The target was the anti-sigma factor antagonist from Bacillaceae.

Target sequence: MSLSVQKEIQDSKVILKIKGVLDITTTSIINPYLEDLGDIEALVLDLSQLEFIDSTGIGSIMSAIYLSDEKKFKLVLQGMDELTNEVFETVGLYKILEVYQGEVV

Starting minibinder sequence: SERETIDFILPTMFKYLRDLAENYPEPSVQQLVRDIGQEIIDIIVDGKNVLEKVNKLDKRLIREFLRIKRSQ

Predicted complex (target, then binder):
Amino acid sequence: MSLSVQKEIQDSKVILKIKGVLDITTTSIINPYLEDLGDIEALVLDLSQLEFIDSTGIGSIMSAIYLSDEKKFKLVLQGMDELTNEVFETVGLYKILEVYQGEVV
Amino acid sequence: SERETIDFILPTMFKYLRDLAENYPEPSVQQLVRDIGQEIIDIIVDGKNVLEKVNKLDKRLIREFLRIKRSQ
């Protein structure tokens, strides 16, 4: 498998550390984590060990942004390297995150 | 659904192509943009295995995009 997710819980904050490749073949690994958040105040997606992401993987992050509005928690993205930042800026993900009051750390 | 996935991937691919076309005047990059743009059209016109072919082309485009950005 080319993706692993490590979940950490800190009070009302959940941290998902994503390692490997996030694409059409691996989004099914992330979905259960997004569906099983419970009542939280913040979700952190840590992408510091992300190796590659395609447009389907970006769609999974967009789904988490929309979920944050639905479930009333703050979405935080962290750990993006320079190239991942270029991808997210180019596709407009950061503008959408801002509209939904998410944060980049 | 498969159609919803394609409808998300395609506009995202055009954002990469637009960025490359606008920011990299080198003939090789301009040709790459035209070639990938034509391949998208060909995939849609053919209509067979569209999701598989679009996903494969999306990954290729992102790798080329990153290669070009890295060389700067």

All structures and binding outcomes described here were computed, and none was measured.

The first mutant, Ile62→Ala/Arg63→Val in the binder's third helix, was predicted to diminish binding relative to the starting design. Both original side chains had rested on target Phe52, with Ile62 also reaching target Asp54. The mutant could not be placed reliably, perhaps because the shorter pair covered too little of that aromatic ring.

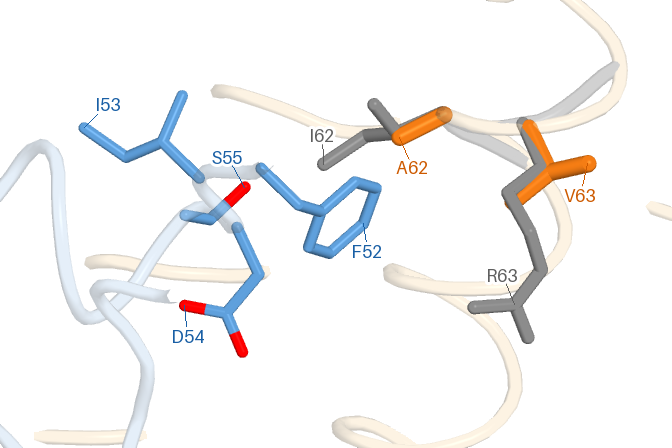
Ile62→Ala/Arg63→Val overlaid on the earlier pose, with old side chains gray, new ones orange, and target residues, including Phe52 and Asp54, blue. In every panel, a dashed line is a polar contact in that particular model; a bond that most other predictions lack is treated as absent in the text.

Phe65→Lys/Leu66→Val, further along that helix, gave a predicted loss. Binder Phe65 had lain against target Glu86, Val87 and Thr90, and binder Leu66 against target Leu83. No dependable pose emerged, but a charge and a shorter side chain plausibly suited this largely nonpolar patch less well.

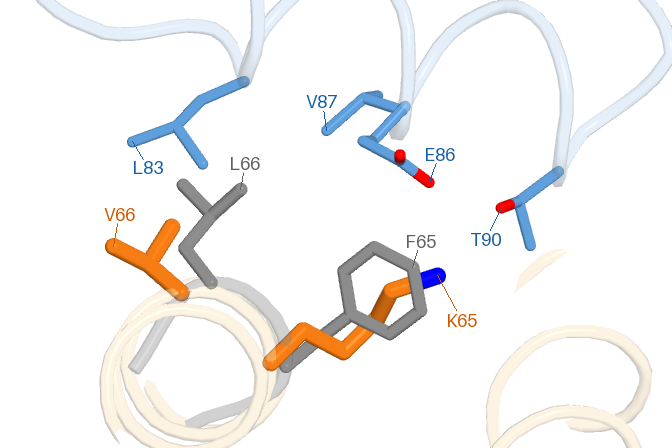
Phe65→Lys/Leu66→Val overlaid on the earlier pose, beside target Leu83, Glu86, Val87 and Thr90.

With Phe8→Asn/Asp58→Ser, predicted affinity decreased. Phe8, in the binder's first helix, had covered target Ser55, Ile58, Gly59 and Met62, while Asp58, in its third, had hydrogen-bonded to target Ser55. The mutant's placement was uncertain, and either mutation could have been responsible.

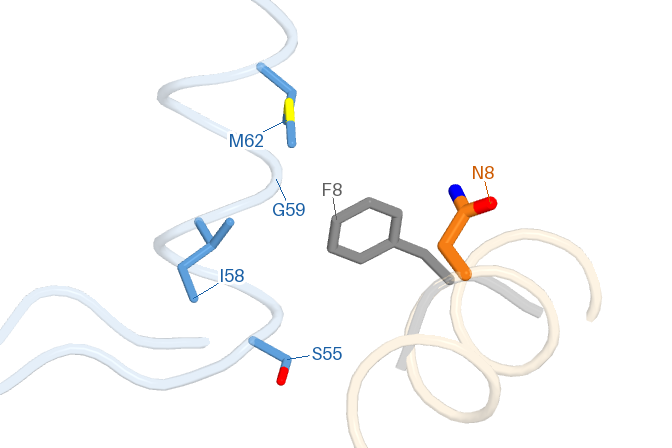
Phe8→Asn overlaid on the earlier pose, near target Ser55, Ile58, Gly59 and Met62.

Lys59→Arg, in the third helix, left predicted binding about the same, so the starting design remained the current lead. Lysine had formed salt bridges with target Asp23 and Asp54. Arginine kept the Asp23 bridge and a contact with target Phe52, which apparently sufficed.

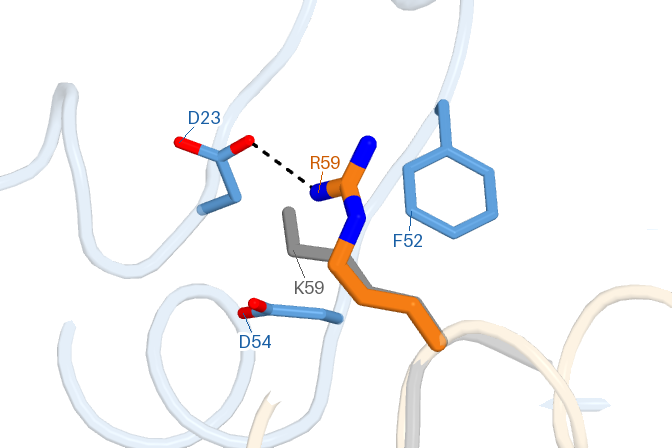
Lys59→Arg beside target Asp23, Phe52 and Asp54.

Thr12→Leu, in the first helix, produced a large predicted gain and became the current lead. Leucine touched target Ser55 and Val91, as threonine had, so the benefit probably came from filling that space with a larger, wholly nonpolar side chain. Nearby, binder Ile9 gained a contact with target Thr56, while binder Phe8 lost touch with target Ser55 and Ile58.

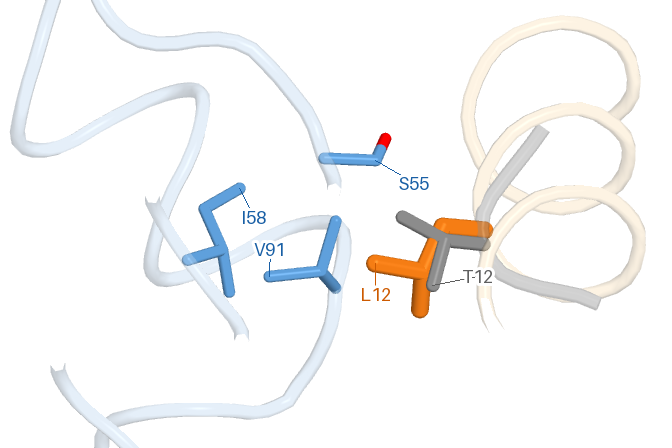
Thr12→Leu among target Ser55, Ile58 and Val91.

Leu12→Val/Leu51→Lys was far less likely to bind, by the model, and had no reliable pose. Valine may have been too short to replace leucine against target Ser55 and Val91, while lysine put a charge where the binder's third helix had met target Ile24. The two effects could not be separated.

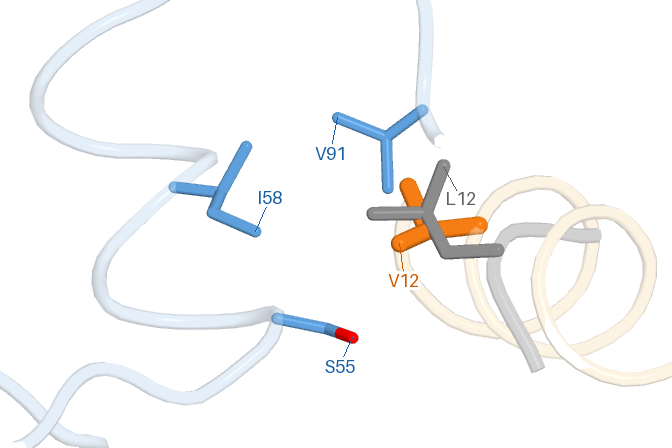
Leu12→Val with target Ser55, Ile58 and Val91.

Leu66→Met made little difference to predicted affinity and was not kept. Methionine lay against target Leu83 and Val87, just as leucine did in the current lead, suggesting that either nonpolar chain could cover this spot.

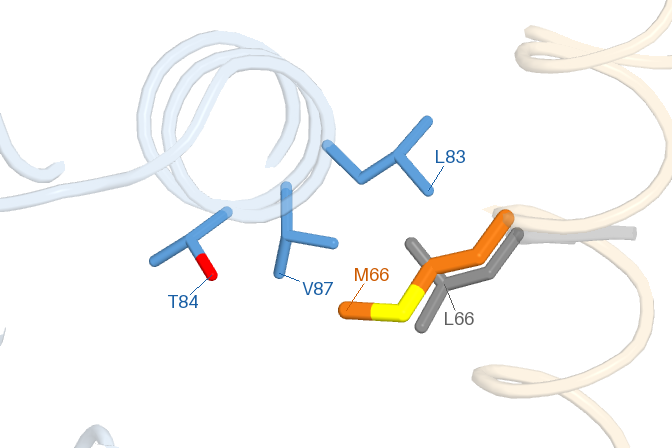
Leu66→Met near target Leu83, Thr84 and Val87.

Phe8→Leu/Tyr16→Leu was predicted to boost binding greatly, and both first-helix mutations were carried forward. Binder Leu8 kept the contacts with target Gly59 and Met62, while position 16 shifted from target Val87 and Val91 to Thr90 and Val91. Leucines may have fitted these target helices more snugly than bulky rings, though neither mutation was tested alone.

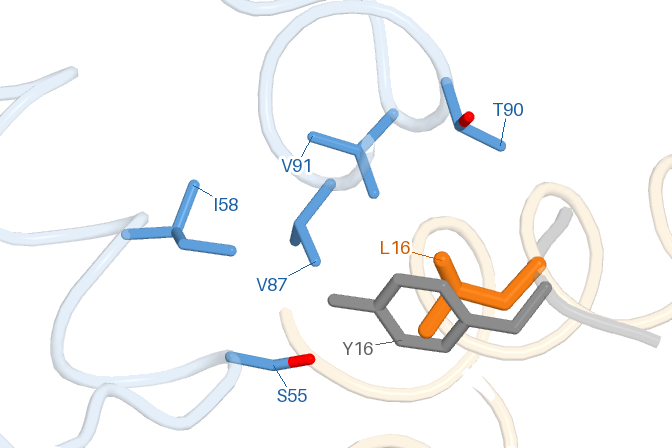
Tyr16→Leu beside target Val87, Thr90 and Val91.

Predicted affinity increased with Lys15→Pro/Leu66→Met, which became the current lead. Lysine, in the first helix, had touched target Val91, and proline reached target Thr90 as well. Methionine again met target Leu83 and Val87. Since Leu66→Met alone had been neutral earlier, proline was the likelier contributor, its compact nonpolar ring perhaps outweighing its usual cost to a helix.

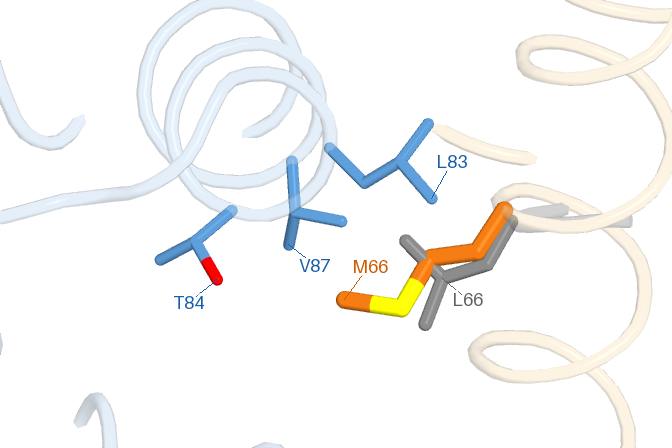
Leu66→Met alongside target Leu83, Thr84 and Val87.

Asn55→Ser, in the binder's third helix, was predicted to be roughly neutral and was set aside. Asparagine had leaned on target Ile24 and hydrogen-bonded to target Asp54, whereas serine only grazed them. Those interactions seemed dispensable, although binder Lys59 settling against target Asp54 may have compensated.

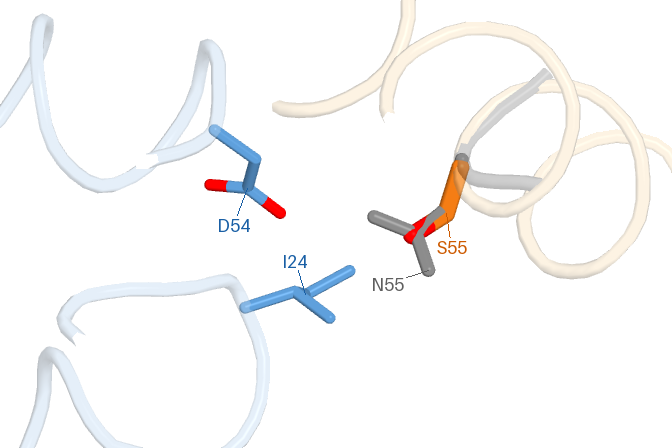
Asn55→Ser near target Ile24 and Asp54.

Asp58→Leu was predicted to destabilize the complex severely, and no trustworthy pose was found. Although the aspartate had sat near the like charge of target Asp54, it had hydrogen-bonded to both the backbone and side chain of target Ser55. A leucine side chain can make neither bond, so those bonds probably mattered more than any relief from repulsion.

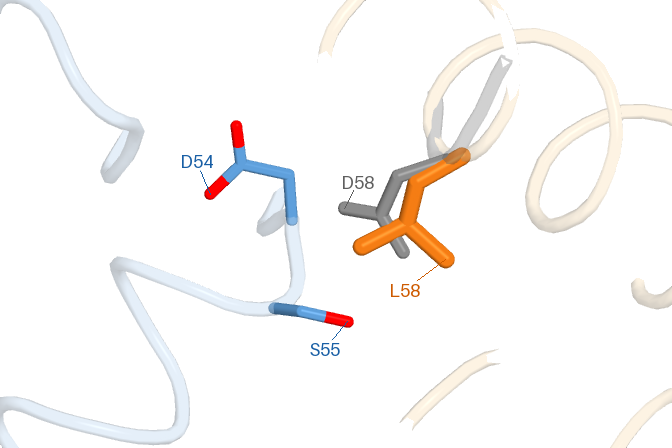
Asp58→Leu overlaid on the earlier pose, beside target Asp54 and Ser55.

Leu51→Gly/Phe65→Leu brought a large predicted loss. Glycine gave up the contact with target Ile24, and leucine merely brushed target Val87 where the ring had spanned Glu86, Val87 and Thr90. Binder Asn55 and Met66 also lost their respective contacts with target Ile24 and Val87, suggesting looser packing at both ends of the third helix.

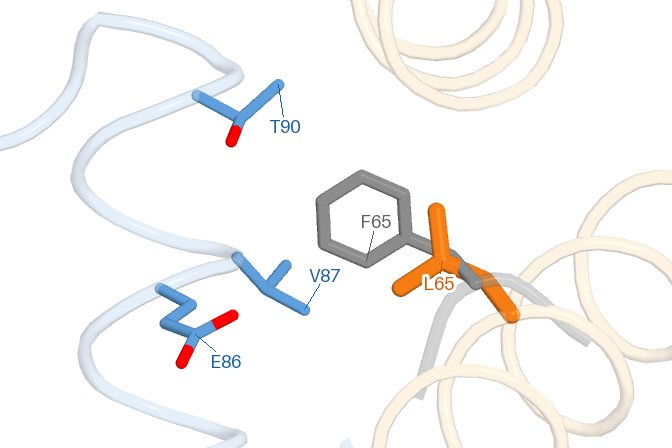
Phe65→Leu with target Glu86, Val87 and Thr90.

Predicted binding held about steady with Asn55→Ser/Met66→Arg, and the current lead stayed. Serine again made only glancing contact. Arginine gave up target Val87 but stayed against Leu83, adding a salt bridge to target Asp81 and a hydrogen bond to target Thr84. These polar interactions may simply have offset the lost packing.

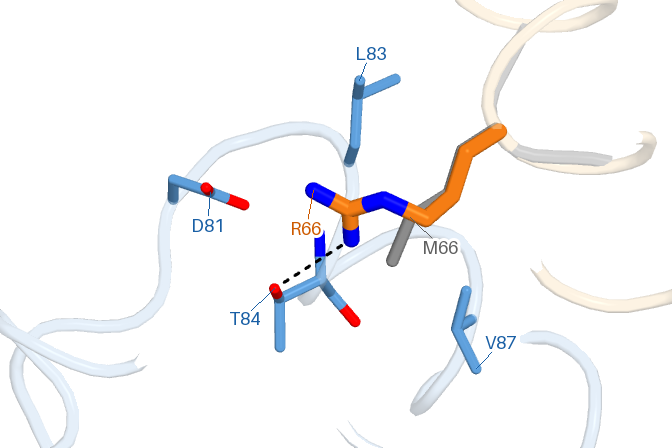
Met66→Arg among target Asp81, Leu83, Thr84 and Val87.

For Leu8→Phe/Phe65→Ile, predicted affinity fell sharply. Phenylalanine at binder position 8 touched target Gly59 and Met62, as leucine had, but isoleucine at 65 retained only a faint contact with target Val87. That pointed to the missing ring at 65, although the added bulk at 8 could also have contributed.

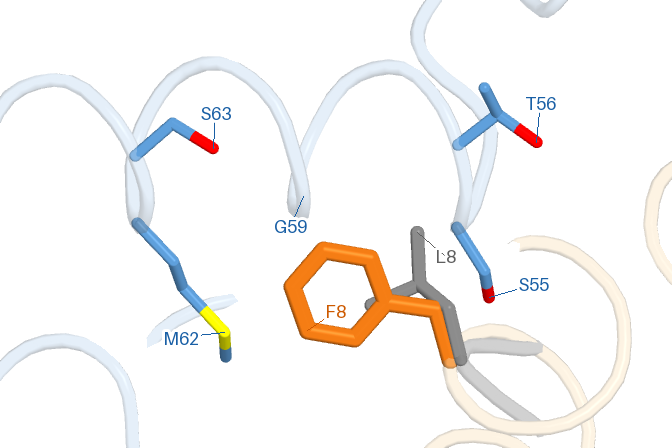
Leu8→Phe near target Ser55, Gly59 and Met62.

Ile9→Leu/Phe65→Lys was predicted to diminish binding greatly. In the first helix, leucine preserved isoleucine's contacts with target Ser55 and Thr56. Lysine touched target Glu86 without a salt bridge and no longer reached Val87 or Thr90, making it the more probable cause.

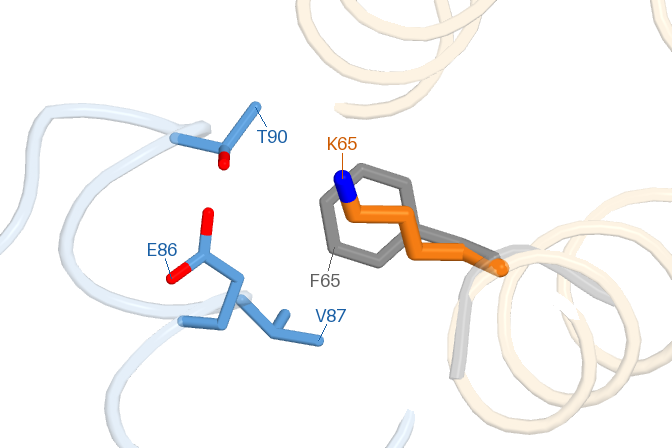
Phe65→Lys beside target Glu86, Val87 and Thr90.

Lys59→Arg, now made on the current lead, gave no appreciable predicted change and was not adopted. This time arginine bridged to both target Asp23 and Asp54 while touching Phe52, much as lysine did. Either positive side chain appeared to suit this acidic loop surface.

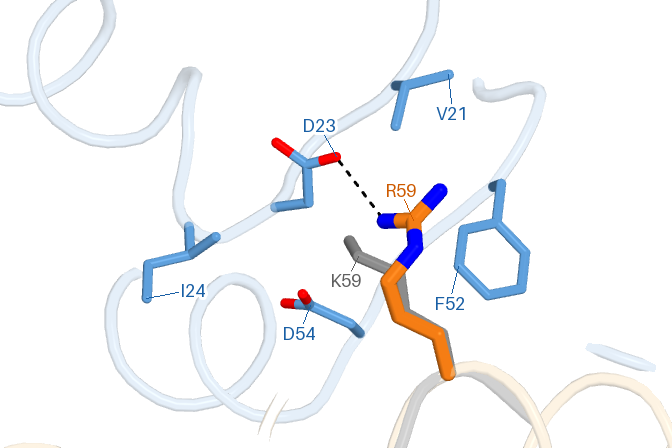
Lys59→Arg among target Asp23, Ile24, Phe52 and Asp54.

By the model, Leu8→Asn/Lys69→Arg was less likely to bind. Arginine, near the end of the third helix, kept the salt bridge with target Glu86. Asparagine made no lasting contact where leucine had met target Gly59 and Met62, so lost nonpolar packing at binder position 8 was the likelier explanation.

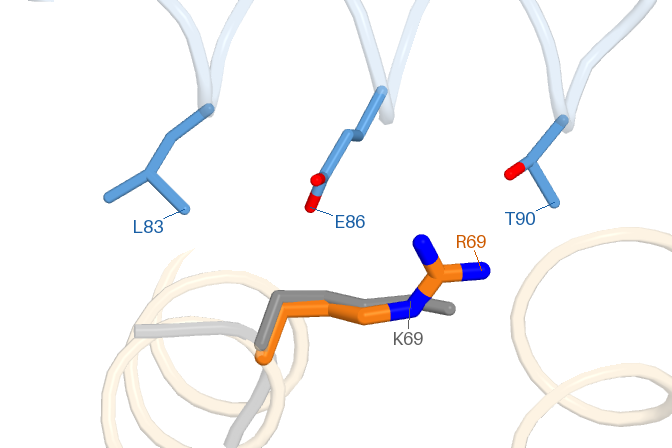
Lys69→Arg near target Leu83, Glu86 and Thr90.

Asn55→Asp left predicted affinity essentially unchanged and was not carried forward. It removed the contact with target Ile24 and replaced the hydrogen bond to target Asp54 with a nearby like charge. The contacts did not explain this tolerance, though it agreed with the serine results.

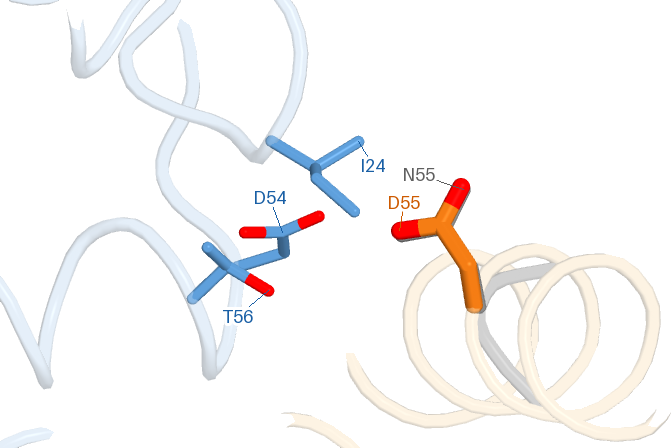
Asn55→Asp beside target Ile24, Asp54 and Thr56.

Ile9→Val/Leu12→Gly was predicted to destabilize the complex. In the current lead, binder Leu12 nestled among target Ser55, Ile58, Met62 and Val91, whereas glycine scarcely reached Val91. Valine kept target Ser55 but lost Thr56. Both mutations removed packing, and glycine may also have weakened the helix.

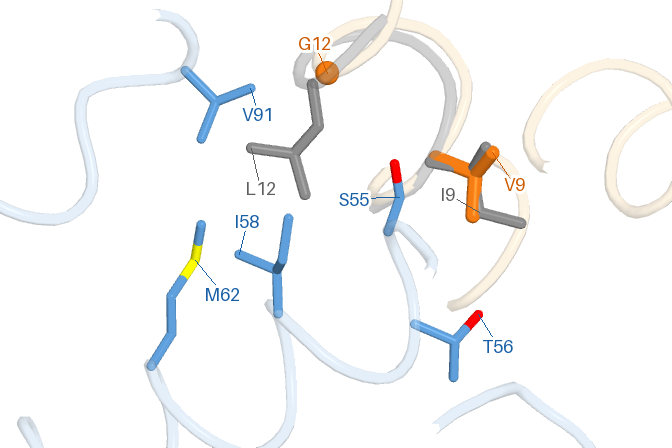
Ile9→Val/Leu12→Gly with target Ser55, Thr56, Ile58, Met62 and Val91.

The best design overall carried Phe8→Leu/Thr12→Leu/Lys15→Pro/Tyr16→Leu/Leu66→Met. It showed a large predicted gain over the start, with a confidently modelled interface.

Final sequence: SERETIDLILPLMFPLLRDLAENYPEPSVQQLVRDIGQEIIDIIVDGKNVLEKVNKLDKRLIREFMRIKRSQ

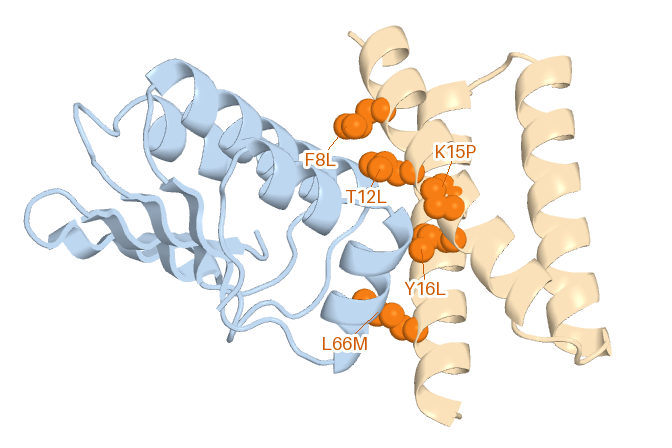
The final complex, with the target pale blue, the binder pale orange, and side chains that differ from the start as orange spheres.

On the binder's first helix, the predictions favored a nonpolar face. The clearest case was leucine at 12, set among target Ser55, Ile58, Met62 and Val91. Leucines at 8 and 16 were favored as a pair, the former against target Gly59 and Met62 and the latter against target Thr90 and Val91, where proline at 15 probably helped too.

On the third helix, they favored aspartate at 58 to hydrogen-bond with target Ser55, and phenylalanine at 65 to cover target Glu86, Val87 and Thr90. Every mutant that replaced this ring showed a predicted loss, though each carried a second mutation. Paired mutations likewise supported keeping binder Leu51 against target Ile24, and binder Ile62 and Arg63 against target Phe52. Binder position 59 accepted lysine or arginine opposite target Asp23 and Asp54, position 55 tolerated serine or aspartate, and position 66 accommodated leucine, methionine or arginine.

The predictions argued against small or polar side chains at binder positions 8 and 12, against giving up the ring at 65, and against trading the hydrogen bonds at 58 for a nonpolar side chain, even with a like charge nearby.